Antibody Fv design against a bacterial acyl carrier protein

The serine of the Asp-Ser-Leu motif, where acyl carrier proteins attach their phosphopantetheine arm, is the landmark of this site. The target is a bacterial acyl carrier protein and the binder is an antibody Fv. All structures and changes in binding described here are predicted, not measured.

Target sequence: MTTTEKVCELILELKKKNISPADLKPEALLVDDLNLDSLDFTELMVLAEDAFAIQIPLEDTESLKTIGDAVEYFDKRLAG

Starting Fv: VH: EVKLQESGPSLVKPSQTLSLTCSVTGDSVTDNFWSWIRQFPGNRLEYMGFVLRRGATAYNPSLKSRISITRDTSKNQYYLDLNSVTTEDTAVYYCANLPFEYWGQGTTVTVSS VL: DIELTQSPATLSVTPGNSVSISCRASQSYVDIAGRQLFFWYQQKSHESPRLLIKYVSESLSGIPSRFSGSGSGTDFTLSINSVETEDLAVYFCQQWLGTPITFGGGTKLEIK

Here is the predicted structure of the unmutated complex.
Amino acid sequence: MTTTEKVCELILELKKKNISPADLKPEALLVDDLNLDSLDFTELMVLAEDAFAIQIPLEDTESLKTIGDAVEYFDKRLAG
Amino acid sequence: EVKLQESGPSLVKPSQTLSLTCSVTGDSVTDNFWSWIRQFPGNRLEYMGFVLRRGATAYNPSLKSRISITRDTSKNQYYLDLNSVTTEDTAVYYCANLPFEYWGQGTTVTVSS
Amino acid sequence: DIELTQSPATLSVTPGNSVSISCRASQSYVDIAGRQLFFWYQQKSHESPRLLIKYVSESLSGIPSRFSGSGSGTDFTLSINSVETEDLAVYFCQQWLGTPITFGGGTKLEIK
Repeated sequence: MTTTEKVCELILELKKKNISPADLKPEALLVDDLNLDSLDFTELMVLAEDAFAIQIPLEDTESLKTIGDAVEYFDKRLAG
Repeated sequence: EVKLQESGPSLVKPSQTLSLTCSVTGDSVTDNFWSWIRQFPGNRLEYMGFVLRRGATAYNPSLKSRISITRDTSKNQYYLDLNSVTTEDTAVYYCANLPFEYWGQGTTVTVSS
Repeated sequence: DIELTQSPATLSVTPGNSVSISCRASQSYVDIAGRQLFFWYQQKSHESPRLLIKYVSESLSGIPSRFSGSGSGTDFTLSINSVETEDLAVYFCQQWLGTPITFGGGTKLEIK
């Protein structure tokens, strides 16, 4: 599975009733478009650390505004 | 109104497993993050861990080798297991949601021979 | 771990006067929604902690308006305007800026 597919699956699992797969575009804003609150984001980060087998430093999360930002971040972490 | 209530033994012997139950009413155990916090003699508070809405857990690294948090959605309860306890685990144990708005009343656990 | 340094450890005040309790975090963070996950609690003798202030400065229903929070970056303050005798308690700051969640060491407020 691609990084994009994994990220989108996690978001769909968190937001089942409120989001369809068609809403999961790279430019979609996690807060404003997908309505992630602080608990949702925390859960997404914990699930992502497990799914990608990485640790996400606190300072790295401040730049993750869109699905595309998250995918790019995880691609970089997995290449290094 | 969300209410939490801790239950379990008040005395545990060293090397045993401390097991506590939190009963939740007024909310579903699947609808929030649910945590365990303890308070040592001298008032120091320590976050122990929480269970996510979908059942995954996050633990304080200081406890990660000894702690397990689980839940039973049919009973609307979640649990703490702390393995291999020592006298340094003597504390008041609280259950709470996350962020910590609703707290149980706390249960005192003494670890002693 | 993000360490929280609370000061002073003990504070003694005459009813009607105002006080401030300081908490300094070793690191700062702003959550996905632009808020700092920083909280203040009151704990009276033989009671569970009670949430007073969430997200640095946001008040809760049922908390007297004399309690207020402020701060930014790494420096946070709980203010109690016109202290009352029922405010005798230990006050804790708490952060959820990262894992693990940590608490300050507490400030005991004594009433003269």

Binder residues are marked HC (heavy chain) or LC (light chain), and unmarked residues are the target's. Numbering is sequential along each chain. Each variant is built on and compared with the template, the best design so far.

The serine, Ser38, begins a helix and initially hydrogen-bonds to LC Asp31. HC Phe33 and LC Trp96 cover Leu39 and Thr42, and HC Arg53 forms salt bridges with Asp40 and Glu43.

1. HC R53E comes with LC S28Y, I32V and G98Y. Besides the HC Arg53 salt bridges, this involves LC Ile32, which rests on Leu30, Val31 and Phe41. The variant is predicted to lose affinity. The pose shifts, the salt bridges vanish and LC Val32 retains only Phe41, although LC Tyr98 reaches Ile56 and Leu58. Repulsion between HC Glu53 and the acidic helix probably contributes.

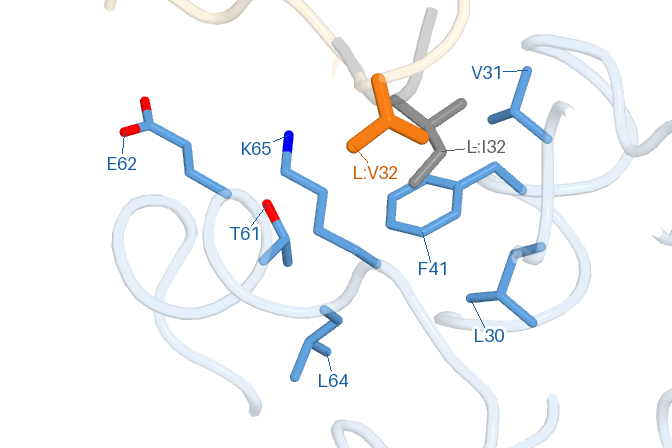
LC I32V near Leu30, Val31 and Phe41, with the old side chain gray, the new one orange and the target blue. Only one of the repeated predictions is pictured each time, with dashes for its possible hydrogen bonds; some don't hold up in repeat predictions, and the text doesn't count them.

2. HC R54L is paired with LC L97A. HC Arg54 lies against Glu13 and makes a backbone hydrogen bond to Glu43, while LC Leu97 grazes Leu58. The complex is likely tighter, and this becomes the template. HC Leu54 keeps those contacts and adds Leu14 and Leu47, LC Ala97 settles against Leu58, and HC Arg53 gains a backbone bond to Glu43. Leucine plausibly suits this nonpolar patch, though either substitution may be responsible.

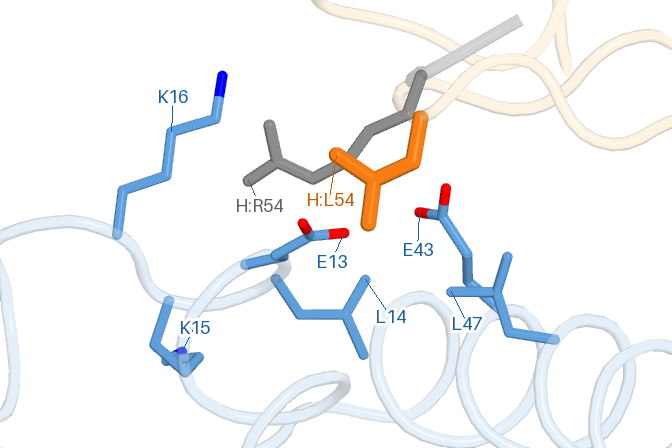
HC R54L among Glu13, Leu14, Glu43 and Leu47.

3. HC L54I joins LC V30A, I32T and A97L. HC Leu54, LC Ile32 and LC Ala97 all make nonpolar contacts, whereas LC Val30 only skims Glu62. Calculations indicate that the set strongly disfavors complex formation. No reliable pose emerges, so contacts cannot explain the loss.

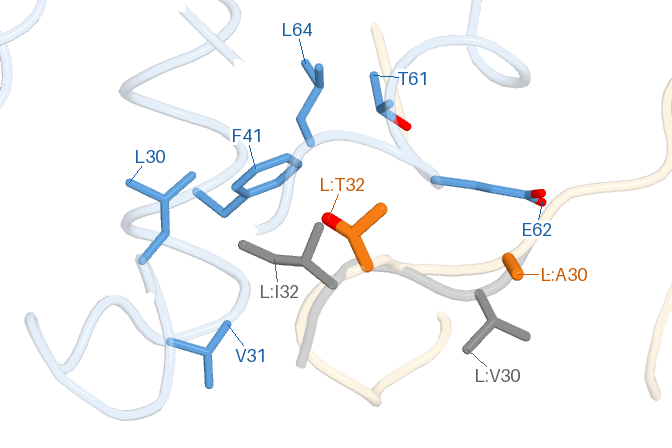
LC I32T and V30A near Leu30, Val31, Phe41 and Glu62.

4. HC R53P and L54F, with LC D31W and I32D, replace the partners of Asp40, Leu14, Ser38 and Phe41, respectively. Predicted affinity falls. In a shifted pose, LC Trp31 spreads over Leu30, Val31 and Phe41, and LC Asp32 pairs with Lys65. These gains apparently fail to offset losing the salt bridges to Asp40 and Glu43 and the hydrogen bond to Ser38.

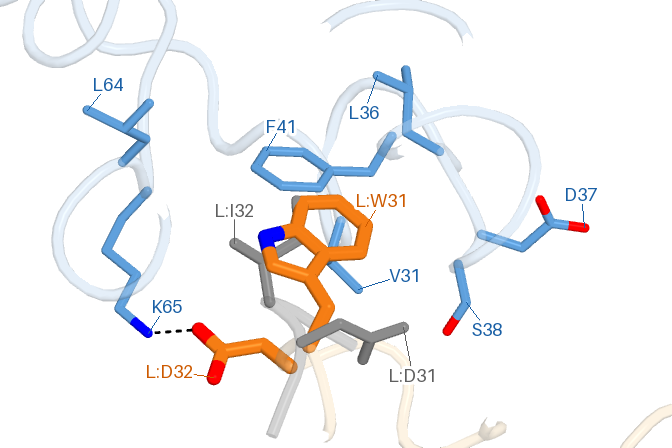
LC D31W and I32D near Val31, Ser38, Phe41 and Lys65.

5. This variant carries HC R53G, L54T and L98Y and LC R35K. HC Arg53 and HC Leu54 both grip Glu43, while the other two residues sit lightly near Leu39 and Ser38. The complex is likely looser. HC Gly53 makes no stable contact and HC Thr54 reaches only Leu47, losses that seem to outweigh the packing of HC Tyr98 on Leu39.

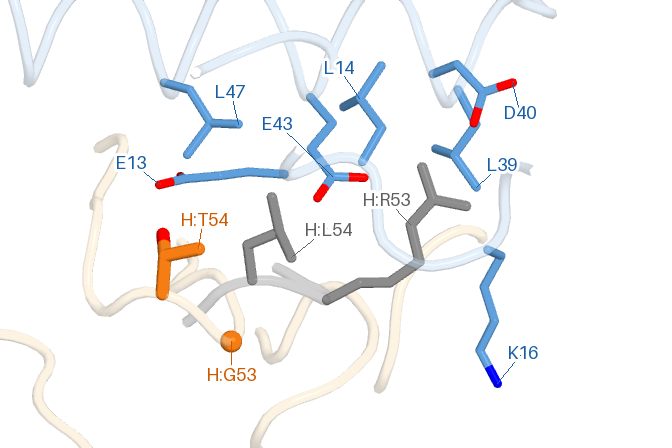
HC L54T and R53G near Leu14, Asp40, Glu43 and Leu47.

6. HC L54F accompanies LC I32L, G98V and T99L. HC Leu54 and LC Ile32 occupy nonpolar patches, LC Gly98 brushes Leu58, and LC Thr99 has no regular partner. The calculations weigh heavily against this complex. The variant finds no dependable pose, leaving the cause unresolved.

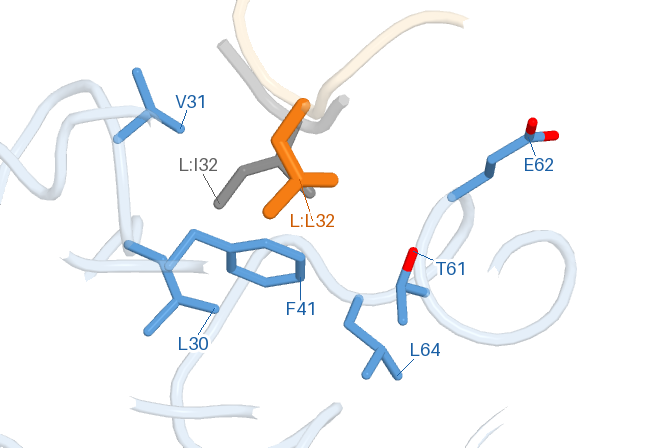
LC I32L near Leu30, Val31 and Phe41.

7. HC F33M and L54Y are combined with LC W96L and G98R. HC Phe33 and LC Trp96 share Leu39, and HC Leu54 contacts Glu13, Leu14 and Leu47. The variant loses much of its predicted affinity. The pose moves, HC Met33 leaves Leu39, LC Leu96 hardly reaches it, and HC Tyr54 keeps only Glu13. Removing both aromatic rings from Leu39 is a plausible cause.

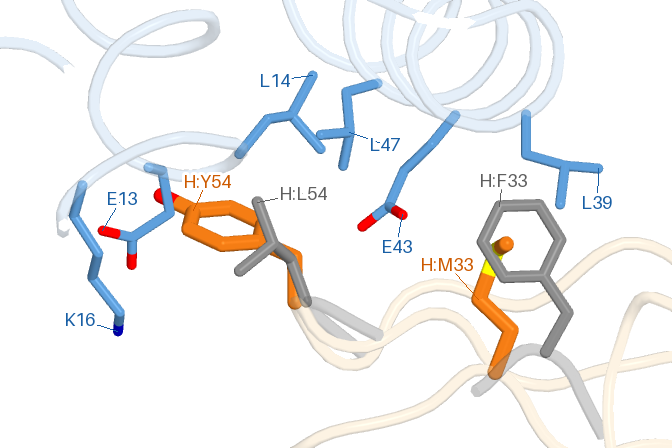
HC L54Y and F33M near Glu13, Leu14, Leu39 and Glu43.

8. HC R53Q comes with LC D31W, A33G and R35Y. HC Arg53 pairs with Asp40 and Glu43, LC Asp31 bonds to Ser38, and the other two lie loosely beside that serine. The complex is likely far looser. No trustworthy pose is available to show why, but neutral glutamine cannot form salt bridges.

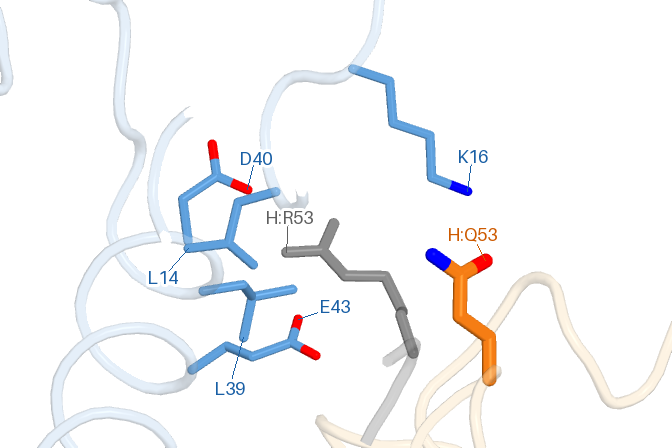
HC R53Q, overlaid on the template's pose, near Asp40 and Glu43.

9. HC A58S and LC R35W, G98F and T99A alter peripheral residues that at most graze Val46, Ser38 or Leu58. Calculations find the set roughly neutral, and the template stays. LC Phe98 reaches Met45 and Ile56, but HC Leu54 slips off Leu47, so gains and losses may cancel.

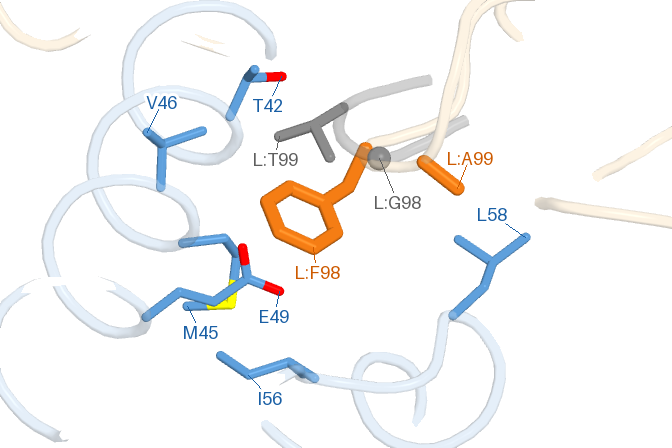
LC G98F and T99A near Met45, Ile56 and Leu58.

10. LC A33R and L37D replace residues in faint contact with Ser38 and, respectively, Val31 and Thr42. The variant is predicted to bind more weakly. LC Arg33 packs against Val31 and Asp37 and hydrogen-bonds to the backbone of Asn35 and Leu36. However, LC Asp31 loses its bond to Ser38 and HC Leu54 leaves Leu47, which may account for the decline.

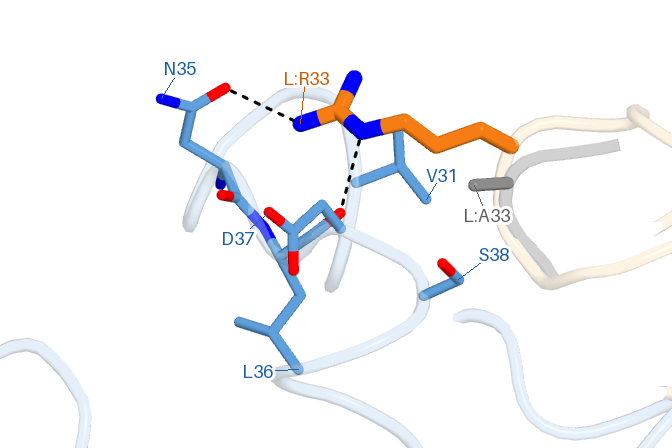
LC A33R beside Val31, Asn35, Leu36 and Asp37.

11. HC F33I and L54I change one residue lying on Leu39 and Glu43 and another lying on Glu13, Leu14 and Leu47. The complex is likely less tight. HC Ile33 misses Leu39, and HC Ile54 gives up Leu14 and the backbone bond to Glu43. Isoleucine, branched close to the backbone, may lack the necessary reach.

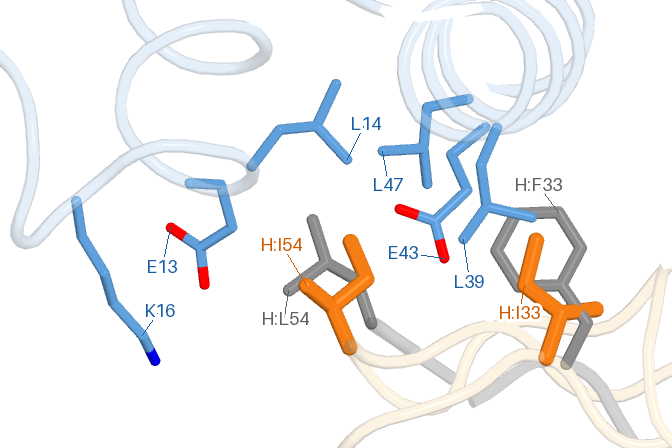
HC L54I and F33I near Leu14, Leu39, Glu43 and Leu47.

12. HC N32R, A56K and L98V join LC G98L. HC Asn32 has no steady partner, HC Ala56 skims Val46, Leu47 and Asp50, HC Leu98 skims Leu39, and LC Gly98 skims Leu58. Calculations favor this complex, and it becomes the template. HC Lys56 packs on Leu47 and forms a salt bridge with Asp50, while LC Leu98 fits among Phe41, Thr42, Leu58 and Thr61. These are the likeliest contributors, though neither is tested alone.

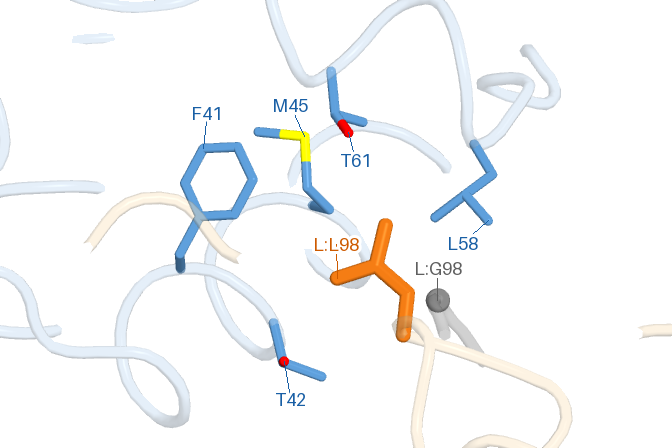
LC G98L among Phe41, Thr42, Leu58 and Thr61.

13. This variant has HC F33I and L52I and LC V30I and L37S. HC Phe33 covers Leu39, Thr42 and Glu43, HC Leu52 touches Glu43 and Val46, and LC Leu37 touches Ser38. Predicted affinity is about unchanged, and the template stays. HC Ile33 keeps only Glu43, but HC Ile52 adds Leu47 and HC Phe50 meets Val46. Packing farther along the helix may compensate for the missing ring.

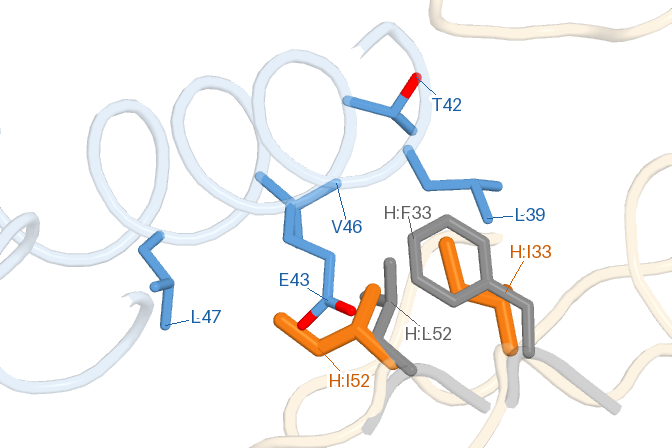
HC L52I and F33I along Leu39, Glu43, Val46 and Leu47.

14. HC F33L, L54N and A58L come with LC I32L. The original residues contact Leu39, Leu14, Val46 (lightly) and the Leu30, Val31 and Phe41 patch, in that order. The complex is likely much looser. The pose shifts, HC Leu33 loses Leu39, and HC Asn54 hydrogen-bonds to Glu13 but leaves Leu14. LC Leu32 swaps Leu30 and Val31 for Leu64 and Lys65, so the cost probably comes from disturbing several nonpolar contacts together.

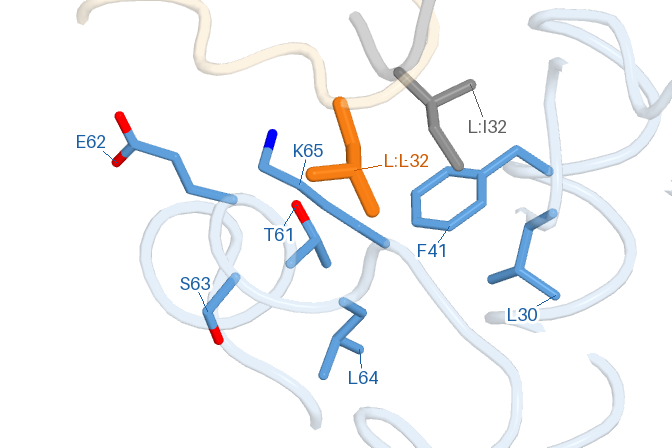
LC I32L near Leu30, Phe41, Leu64 and Lys65.

15. HC F33I, K56Y and P99V accompany LC I32L. HC Phe33 covers Leu39, which HC Pro99 grazes, HC Lys56 pairs with Asp50, and LC Ile32 holds its nonpolar patch. Calculations strongly disfavor the complex. HC Tyr56 touches Asp50 without a salt bridge, and LC Leu32 again abandons Leu30 and Val31. Since HC F33I is tolerated in variant 13, these other losses may matter more.

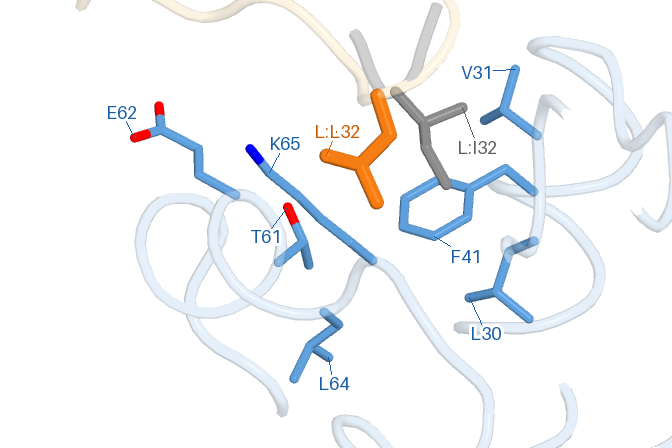
LC I32L near Leu30, Val31, Phe41 and Leu64.

16. LC A33R and R35N replace residues that just reach Val31 and Ser38, respectively. The variant roughly keeps its predicted affinity and is not carried forward. LC Arg33 again bonds to Asn35 and Leu36, while LC Asn35 has no stable contact. The new hydrogen bonds evidently do not guarantee a gain.

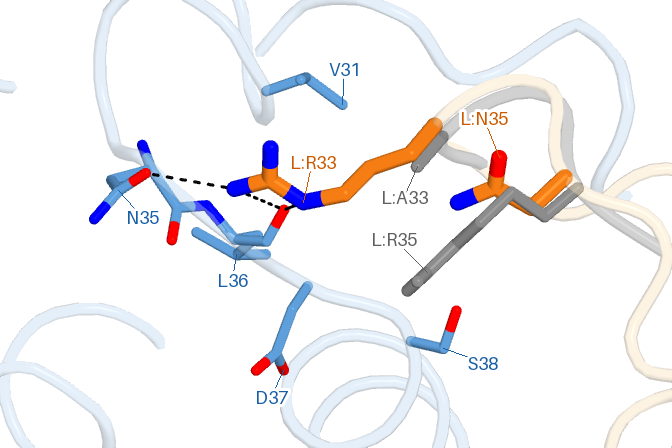
LC A33R and R35N near Val31, Asn35, Asp37 and Ser38.

17. LC A33R, L37D, L60V and P100L are made together. LC Ala33 grazes Val31, LC Leu37 rests on Ser38, and the other two have no steady partner. The complex is likely tighter, and this becomes the template. LC Arg33 engages the loop from Asn35 to Asp37, LC Leu100 brushes Leu58, and HC Lys56 adds Val46. Unlike in variant 10, which shares the first two substitutions, LC Asp31 keeps its bond to Ser38. That may help, but the contacts do not single out a cause.

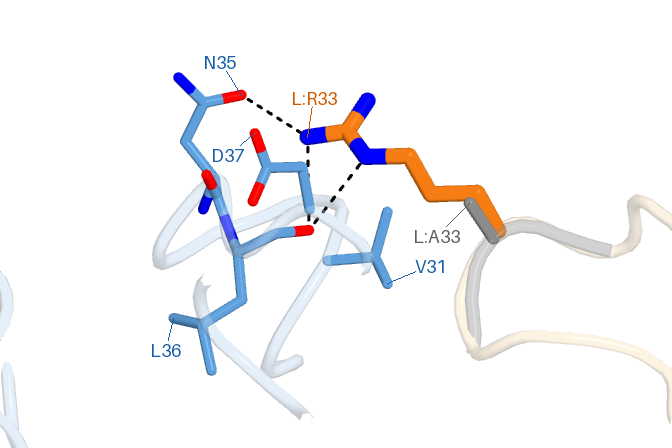
LC A33R beside Val31, Asn35, Leu36 and Asp37.

Variant 17 is the best design overall, with a confidently modelled interface and far better predicted binding than the starting Fv. It carries HC N32R, R54L, A56K and L98V and LC A33R, L37D, L60V, L97A, G98L and P100L.

Final Fv: VH: EVKLQESGPSLVKPSQTLSLTCSVTGDSVTDRFWSWIRQFPGNRLEYMGFVLRLGKTAYNPSLKSRISITRDTSKNQYYLDLNSVTTEDTAVYYCANVPFEYWGQGTTVTVSS VL: DIELTQSPATLSVTPGNSVSISCRASQSYVDIRGRQDFFWYQQKSHESPRLLIKYVSESVSGIPSRFSGSGSGTDFTLSINSVETEDLAVYFCQQWALTLITFGGGTKLEIK

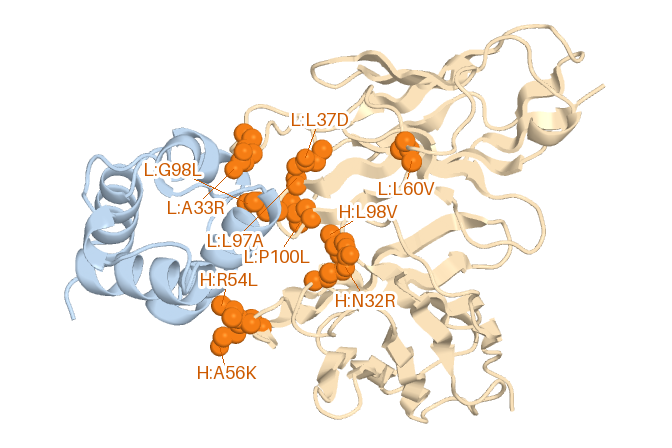
The final complex, with the target pale blue, the binder pale orange and side chains that differ from the start as orange spheres.

Because substitutions come in groups, the preferences at individual positions are inferences. The predictions favor positive charge facing the acidic helix: arginine at HC 53 for Asp40 and Glu43, and lysine at HC 56 for Asp50. Around it they favor well-fitted nonpolar side chains, namely leucine at HC 54 for Leu14, isoleucine at LC 32 for Leu30, Val31 and Phe41, and leucine at LC 98 between Phe41 and Leu58. Aromatic rings at HC 33 and LC 96 cover Leu39, although the HC ring can be spared in one combination. Aspartate at LC 31 holds Ser38, and arginine at LC 33 fits the neighboring loop, with a benefit that depends on context.

The predictions argue against removing or reversing the charge at HC 53, putting aromatic or polar residues at HC 54, and uncovering Leu39 from both chains. Every variant that replaces LC Ile32 or HC Leu54 is predicted to bind more weakly, even when the change is only between leucine and isoleucine, so shape appears to matter as much as hydrophobicity.